# Tuning an antibody Fv against SdhE

The target is the bacterial FAD assembly factor SdhE.

Target sequence: MEHDLIVNHLTKLHWACRRGMLELDVLLGNFLKEAYPGLPVEEKKIFVELLECADTDLFAWLLGQEKPAEGKFAKITEAIRCHAQSRVQL

Starting Fv, with heavy chain (HC) and light chain (LC) each numbered sequentially: VH: EVQLVESGGGLVQPGGSLRLSCEASEIKFWGSSMNWVRQAPGKGLEWVSIIWPLLPNTYADSVKGRFTISRDNSKNTMYLQMNSLRAEDTAVYYCARFETFHAIDFWGQGTLVTVSS VL: QSVLTQPPSVSAAPGQKVTISCSGSSSNIDDYYVSWYQQLPGTAPKLLIYDSSKRPSGIPDRFSGSKSGTSATLGITGLQTGDEADYYCGTFDLSTLKWVFGGGTKLTVL

The predicted pose of the binder on its target:
């Protein structure tokens, strides 16, 4: 998958953030809409790679308290969790 | 196979309180969001509240501030504490589980709450 | 006062086809998957369609779903008297963290 092309394809990313679990849909979907546009391109590419991971891994990292096995995901998963925690009702 | 069983419904006066319970069997609560959905007699479905493992609970505007959703994972049980009940809260209350279908795919049989003088 | 709009009733003869519409907005139907629920008289609702167009195991292929933009449609072909029920569309609003349902459609098989 060509990650450079996908970082700007918001419609594809929108549906890639719809997973097998509602909790993941909320975290990934709201992050994509509200925080992703402001990311540096390097972090956008890492987010696109993160979306290729299995739902069980994403659940453990984003909703559980496990650290990502790969260090490259540590910053983006923390950013997603922090966004969800700081999100205000609008 | 999967069973969600509601209990705690009954007749209560306006201004009163009730606590509903939903006990699950043969499914795990601990990773799932759970919902209350109600249906007034002869009316349609109205979502009431959702509880999550880690996300904030939310409520329909019509019940916010009066109802509180909670869970006890050790008992595989979800609760709805209903305070300051009004006549318009009269309904069958369903326990409902969201699962991998991006939909509510498990429903209980319902428990009737009647709020009447 | 349903967030999603459905016709209050539809009817058709046995063997015929009906469609039931569900109208919402860009914040719900256009943003997330749509599901459909069948409620037979005196029973709890049952999942009929998920992911806007897929059927759970045990649901016959004469039930179909689709969506386009802010609208969704349930189709039922080969109508049977046992299909008389109330039908609800539903979806989730990710921004408010709330489920939303249609007002329901009563199907009568004449």
């Amino acid at each position: 998958m060509e990650h450079d092309l996908i970082v700007n394809h918001l419609t594809k990313l929108h549906w890639a953030c719809r997973r097998g679990m509602l909790e993941l849909d909320v975290l990934l979907g709201n992050f994509l809409k509200e925080a992703y546009p402001g990311l540096p391109v390097e972090e956008k590419k890492i987010f696109v790679e993160l979306l290729e991971c299995a739902d069980t891994d994403l659940f453990a990292w984003l909703l559980g308290q496990e650290k990502p096995a790969e260090g490259k995901f540590a910053k983006i998963t923390e950013a997603i969790r922090c966004h969800a925690q700081s999100r205000v009702q609008l | 196979e999967v069973q969600l069983v509601e209990s705690g419904g009954g007749l209560v006066q306006p201004g009163g309180s009730l606590r509903l319970s939903c006990e699950a069997s043969e499914i795990k609560f601990w990773g799932s969001s759970m919902n209350w959905v109600r249906q007034a007699p002869g009316k349609g479905l109205e979502w009431v509240s959702i509880i999550w493992p880690l996300l904030p609970n939310t409520y329909a505007d019509s019940v916010k501030g009066r109802f509180t959703i909670s869970r006890d994972n050790s008992k595989n049980t979800m609760y709805l504490q209903m305070n300051s009940l009004r006549a318009e809260d009269t309904a069958v209350y369903y326990c409902a589980r969201f699962e991998t279908f991006h939909a509510i795919d498990f429903w209980g049989q319902g428990t009737l709450v009647t709020v009447s003088s | 006062q349903s967030v999603l709009t459905q016709p209050p009733s539809v009817s058709a003869a046995p063997g015929q086809k009906v469609t039931i519409s569900c109208s919402g907005s860009s914040s719900n139907i256009d943003d997330y998957y749509v599901s459909w629920y069948q409620q037979l008289p005196g029973t709890a609702p049952k999942l009929l369609i998920y992911d806007s167009s897929k059927r759970p195991s045990g649901i016959p292929d004469r039930f179909s779903g689709s969506k386009s933009g802010t609208s969704a449609t349930l189709g039922i072909t080969g109508l049977q008297t046992g299909d008389e029920a109330d039908y609800y569309c539903g979806t989730f609003d990710l921004s408010t963290l709330k489920w939303v349902f249609g007002g329901g459609t009563k199907l009568t098989v004449l």

All structures and binding outcomes here are computed predictions, not measurements.

## 1. LC L to V at position 97

LC L97, in CDR-L3, rests against target V26. Does the valine mutant gain or lose predicted affinity compared with the starting design?

Result: It gains predicted affinity and becomes the running best. LC V97 still touches target V26. Elsewhere, LC D31 now leans on target H14, while HC W52 loses target V26 and LC Y32 loses target L22. The shorter side chain may let the Fv settle differently.

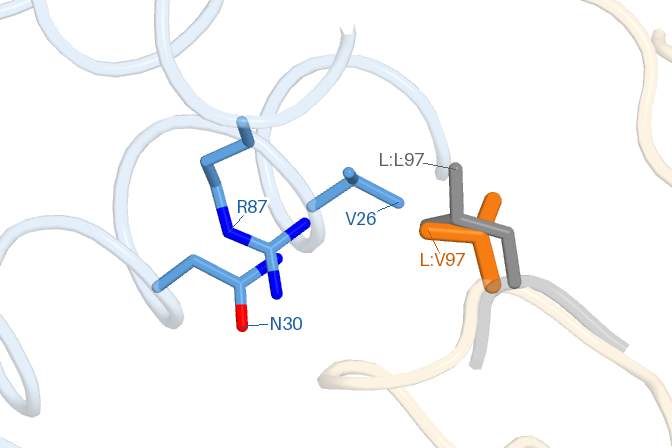
LC L to V at position 97, with the old side chain gray, the new one orange, and target V26, N30 and R87 blue. Each close-up shows one of several predicted models, with close polar atoms joined by dashes; the discussion ignores those that don't recur across predictions.

## 2. LC D to H at position 31

LC D31, in CDR-L1, forms a salt bridge with target R18, touches target H14 and makes backbone hydrogen bonds to both. Is the histidine mutant predicted to bind worse than the running best?

Result: Yes, far worse. No reliable pose emerges. Removing the negative charge beside target R18 is a likely cause.

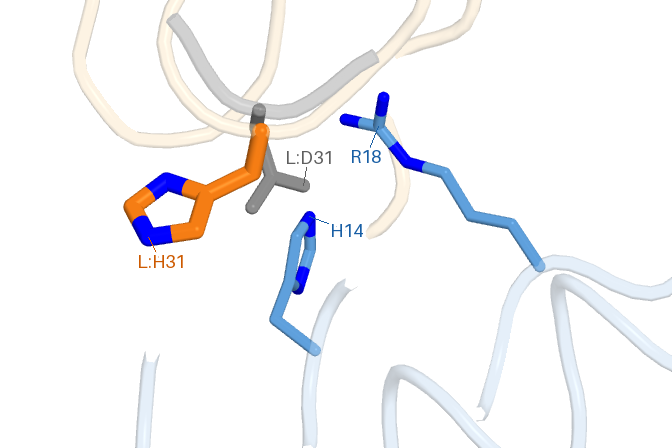
LC D to H at position 31, with target H14 and R18.

## 3. LC L to A at position 94

LC L94, in CDR-L3, lies against target D25 and V26 and makes a backbone hydrogen bond to target N30. Should we expect alanine to leave binding intact, or change it?

Result: Expect a large change for the worse. The mutant cannot be placed with confidence. Alanine is probably too short to cover this stretch of target helix.

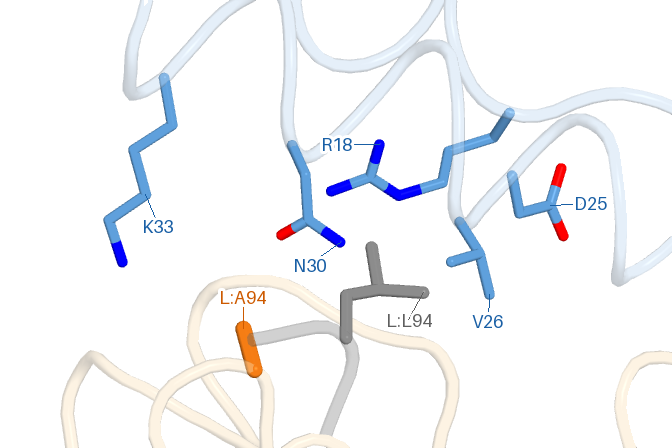
LC L to A at position 94, laid onto the earlier pose, with target R18, D25, V26, N30 and K33.

## 4. HC G to H at position 31 and LC D to H at position 31

HC G31, in CDR-H1, only grazes target E23, while LC D31 holds target H14 and R18. Does the double mutant gain or lose predicted affinity?

Result: It loses a great deal of predicted affinity, and its pose is uncertain. The LC mutation is already very costly alone, so we learn little about the HC histidine.

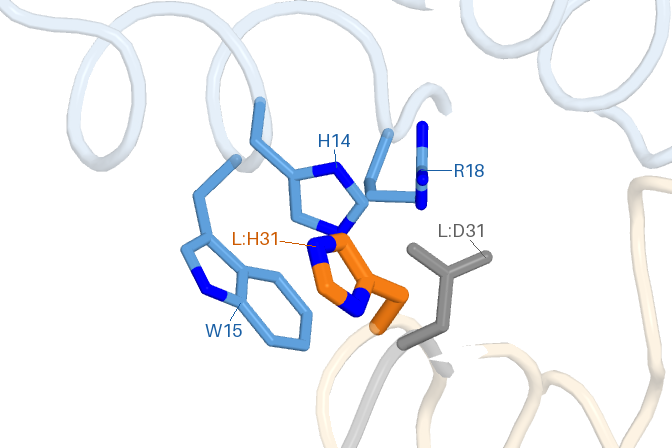
LC D to H at position 31, with target H14, W15 and R18.

## 5. HC H to W at position 102 and LC V to D at position 97

HC H102, in CDR-H3, hydrogen bonds to the backbone of target R19, and LC V97 touches target V26. Is this mutant predicted to bind worse than the running best?

Result: Yes, much worse, with no dependable pose. Tryptophan may disrupt the hydrogen bond, and aspartate would put a charge against a nonpolar side chain. Either mutation could be responsible.

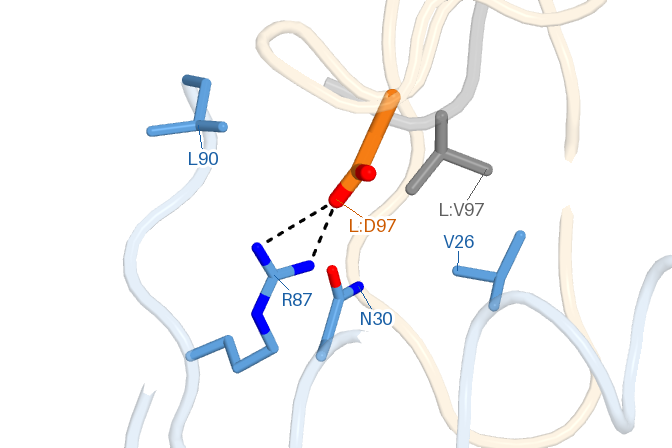
LC V to D at position 97, with target V26, N30, R87 and L90.

## 6. LC F to H at position 92

LC F92, in CDR-L3, presses against target L22. Should we expect histidine to preserve binding, or change it?

Result: Predicted binding changes sharply for the worse. LC H92 still reaches target L22, so contact alone is not enough. A smaller, more polar ring probably makes a poorer partner for leucine.

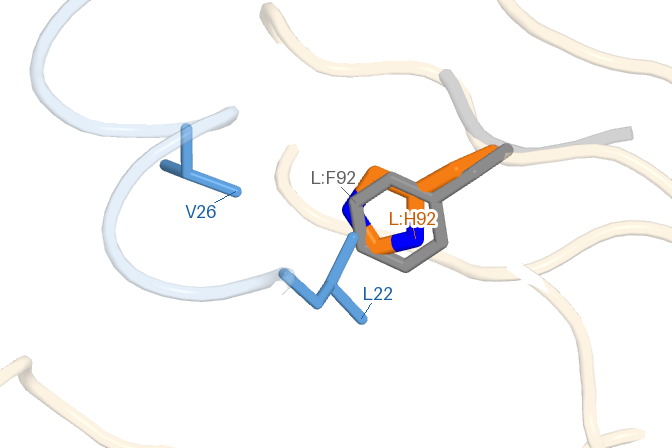
LC F to H at position 92, with target L22 and V26.

## 7. LC D to N at position 31

Asparagine has nearly the shape of LC D31, which touches target H14 and pairs with target R18. Does this mutant gain or lose predicted affinity?

Result: It loses predicted affinity. LC N31 hydrogen bonds to target H14 and R18, but the salt bridge is gone. Neutral hydrogen bonds seem to replace only part of what the charge provides.

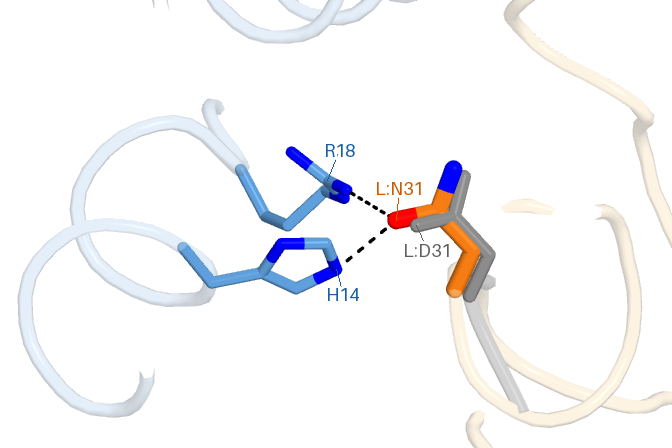
LC D to N at position 31, with target H14 and R18.

## 8. HC F to I at position 98 and LC Y to I at position 33

HC F98, in CDR-H3, contacts target L22, and LC Y33, in CDR-L1, lies against target W15 and R18. Is the double mutant predicted to bind worse than the running best?

Result: Yes, it is worse. HC I98 keeps target L22, which LC Y32 now also touches, but LC I33 makes no lasting target contact. Losing a ring suited to tryptophan and arginine is a plausible cause, though neither mutation is tested alone.

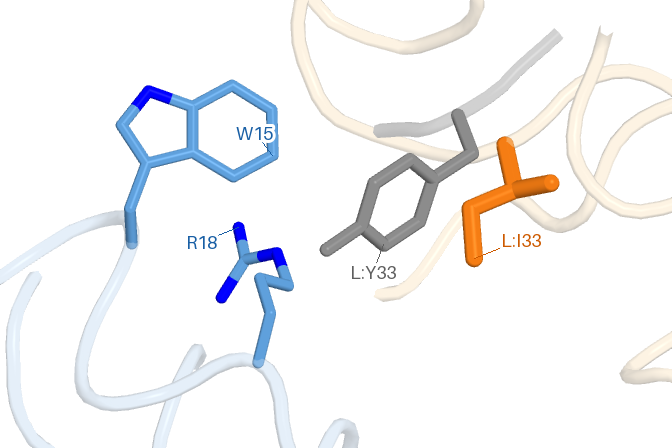
LC Y to I at position 33, with target W15 and R18.

## 9. LC D to S at position 31

Serine is a small polar replacement for LC D31, the partner of target H14 and R18. Should we expect binding to stay intact, or change?

Result: Expect it to become far worse. LC S31 keeps the backbone hydrogen bonds, and HC W52 regains target V26, but the salt bridge and the packing against target H14 disappear. Serine lacks the charge and may be too short to compensate as asparagine partly does.

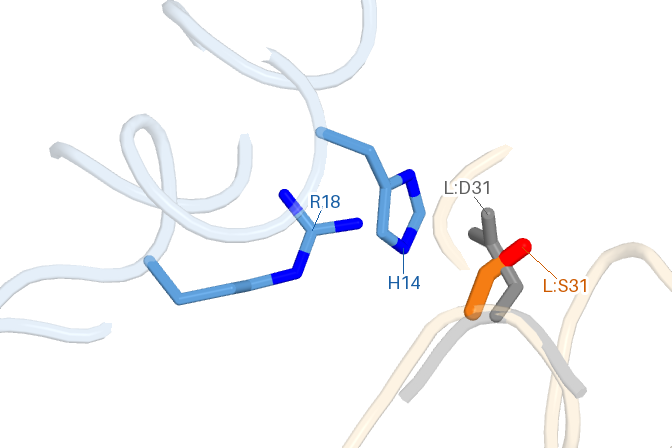
LC D to S at position 31, with target H14 and R18.

## 10. LC D to M at position 30 and LC D to S at position 31

LC D30 only brushes target H14 and W15, while its neighbour LC D31 bridges to target R18. Does this mutant gain or lose predicted affinity?

Result: Predicted affinity falls steeply, and the pose is unresolved. Serine alone already causes a large loss, and methionine does not rescue it.

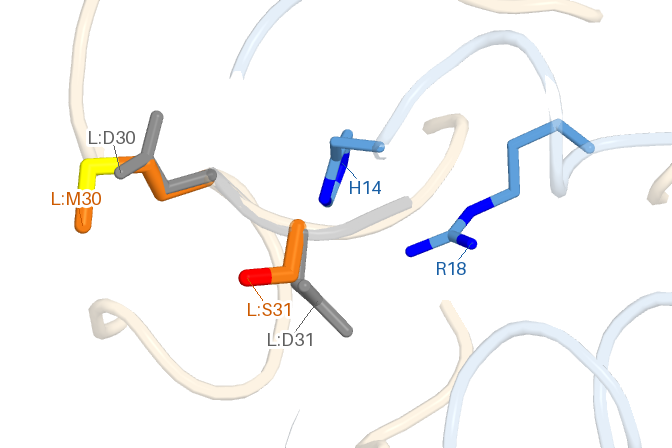
LC D to M at position 30 and D to S at position 31, laid onto the earlier pose, with target H14 and R18.

## 11. HC L to M at position 54

HC L54, in CDR-H2, sits against target F59 and L63. Is the methionine mutant predicted to bind worse than the running best?

Result: No, it is about equivalent, and the running best keeps leucine. HC M54 touches target L63 but no longer F59, suggesting some latitude among nonpolar side chains of similar size.

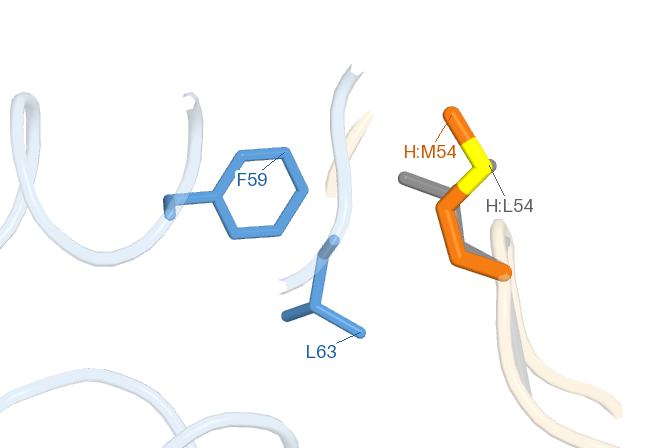
HC L to M at position 54, with target F59 and L63.

## 12. LC L to K at position 94

LC L94 covers target D25 and V26, with a backbone hydrogen bond to target N30. Should we expect lysine to leave binding intact, or change it?

Result: Predicted binding becomes much worse, and no trustworthy pose is found. Although target D25 is acidic, lysine fares poorly just as alanine does, which suggests a need for nonpolar bulk.

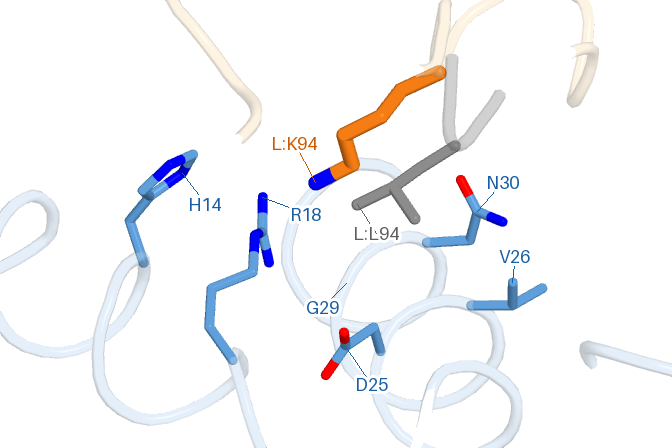
LC L to K at position 94, laid onto the earlier pose, with target H14, R18, D25, V26, G29 and N30.

## 13. HC F to K at position 101 and LC W to F at position 99

Neither HC F101, in CDR-H3, nor LC W99, in CDR-L3, touches the target consistently. Does the double mutant gain or lose predicted affinity?

Result: It gains predicted affinity, and both mutations join the running best. Neither new residue makes a stable target contact, so the contacts do not explain the gain, and neither mutation can be credited separately.

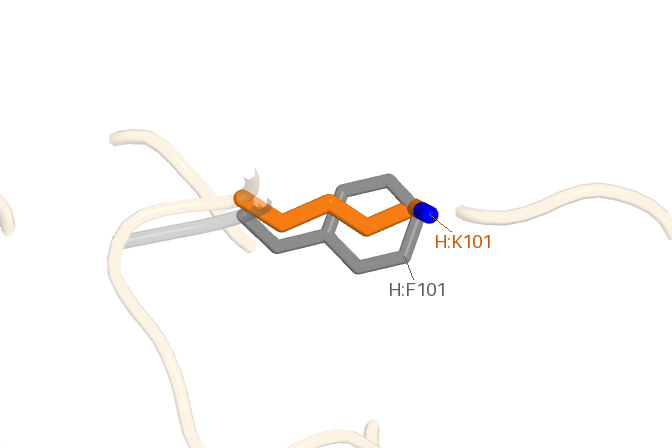
HC F to K at position 101, with no target residue near enough to draw.

## 14. HC W to F at position 52

HC W52, in CDR-H2, rests on target L22 and E23. Is the phenylalanine mutant predicted to bind worse than the running best?

Result: No, it is better, and it becomes the running best. HC F52 keeps those contacts. Target E23 now also touches HC P53 and gains backbone hydrogen bonds from HC L54 and L55. The smaller ring probably lets the loop close around the glutamate.

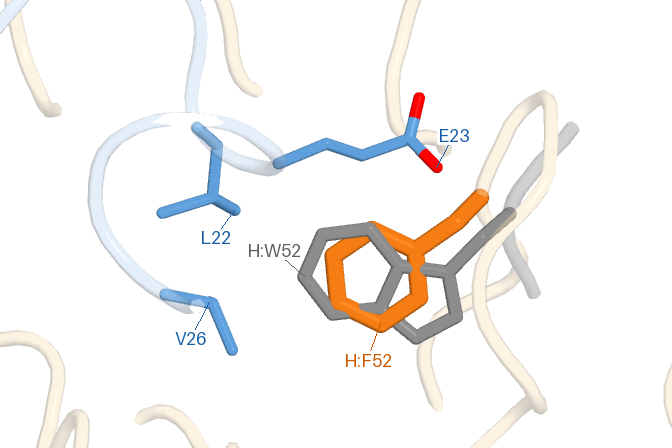
HC W to F at position 52, with target L22, E23 and V26.

## 15. LC D to F at position 31

In the running best, LC D31 still contacts target H14 and now forms salt bridges with target K33 as well as R18. Should we expect phenylalanine to preserve binding, or change it?

Result: Expect a large change for the worse. LC F31 touches target H14 and G29, but loses the salt bridges and backbone hydrogen bonds. LC Y33 loses target W15, LC L94 loses target R18, and LC K67 comes close to that arginine. Lost attraction and added repulsion probably outweigh the ring's packing.

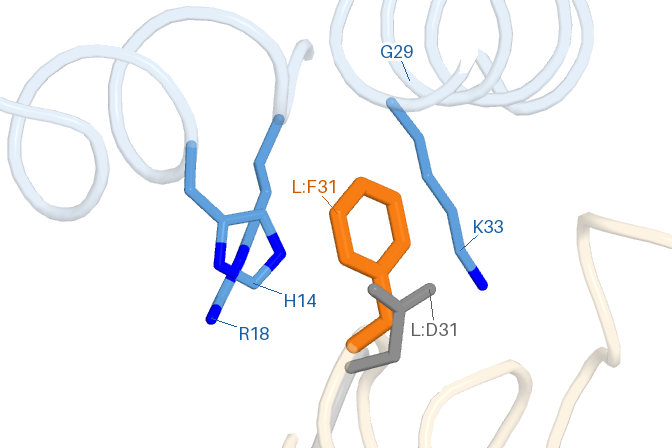
LC D to F at position 31, with target H14, R18, G29 and K33.

## The final design

The overall best is mutant 14, predicted to bind far better than the start, with a confidently modelled interface. Its HC carries W to F at position 52 and F to K at position 101. Its LC carries L to V at position 97 and W to F at position 99.

Final sequence: VH: EVQLVESGGGLVQPGGSLRLSCEASEIKFWGSSMNWVRQAPGKGLEWVSIIFPLLPNTYADSVKGRFTISRDNSKNTMYLQMNSLRAEDTAVYYCARFETKHAIDFWGQGTLVTVSS VL: QSVLTQPPSVSAAPGQKVTISCSGSSSNIDDYYVSWYQQLPGTAPKLLIYDSSKRPSGIPDRFSGSKSGTSATLGITGLQTGDEADYYCGTFDLSTVKFVFGGGTKLTVL

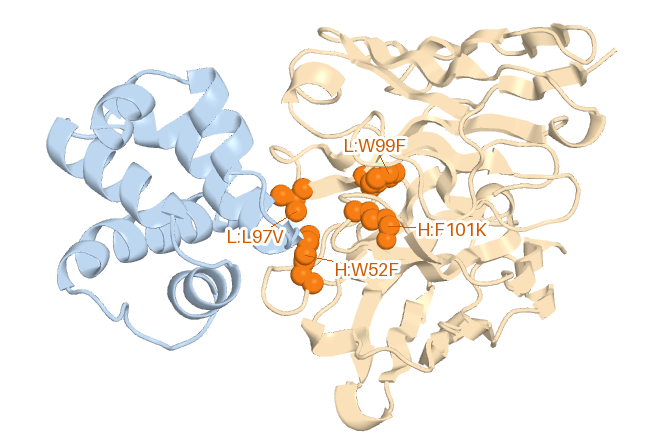
The final complex, with the target pale blue, the binder pale orange and the side chains that differ from the start as orange spheres.

## What SdhE wants from a binder

The predictions most clearly favor aspartate at LC 31, facing target H14, R18 and K33. Asparagine weakens predicted binding, and histidine, serine and phenylalanine weaken it greatly.

Along the target helix bearing L22, D25 and V26, they favor nonpolar side chains: phenylalanine at LC 92, leucine at LC 94 and valine at LC 97. Avoid histidine at LC 92, and alanine or lysine at LC 94.

Bigger is not always better. Valine is favored over leucine at LC 97, and phenylalanine over tryptophan at HC 52, where the neighbouring backbone then engages target E23. HC 54 accepts leucine or methionine against target L63.

Evidence from paired mutations is less certain. It favors keeping the rings of LC Y33 and HC F98, keeping HC H102 for its hydrogen bond to target R19, avoiding aspartate at LC 97, and carrying HC K101 and LC F99 together.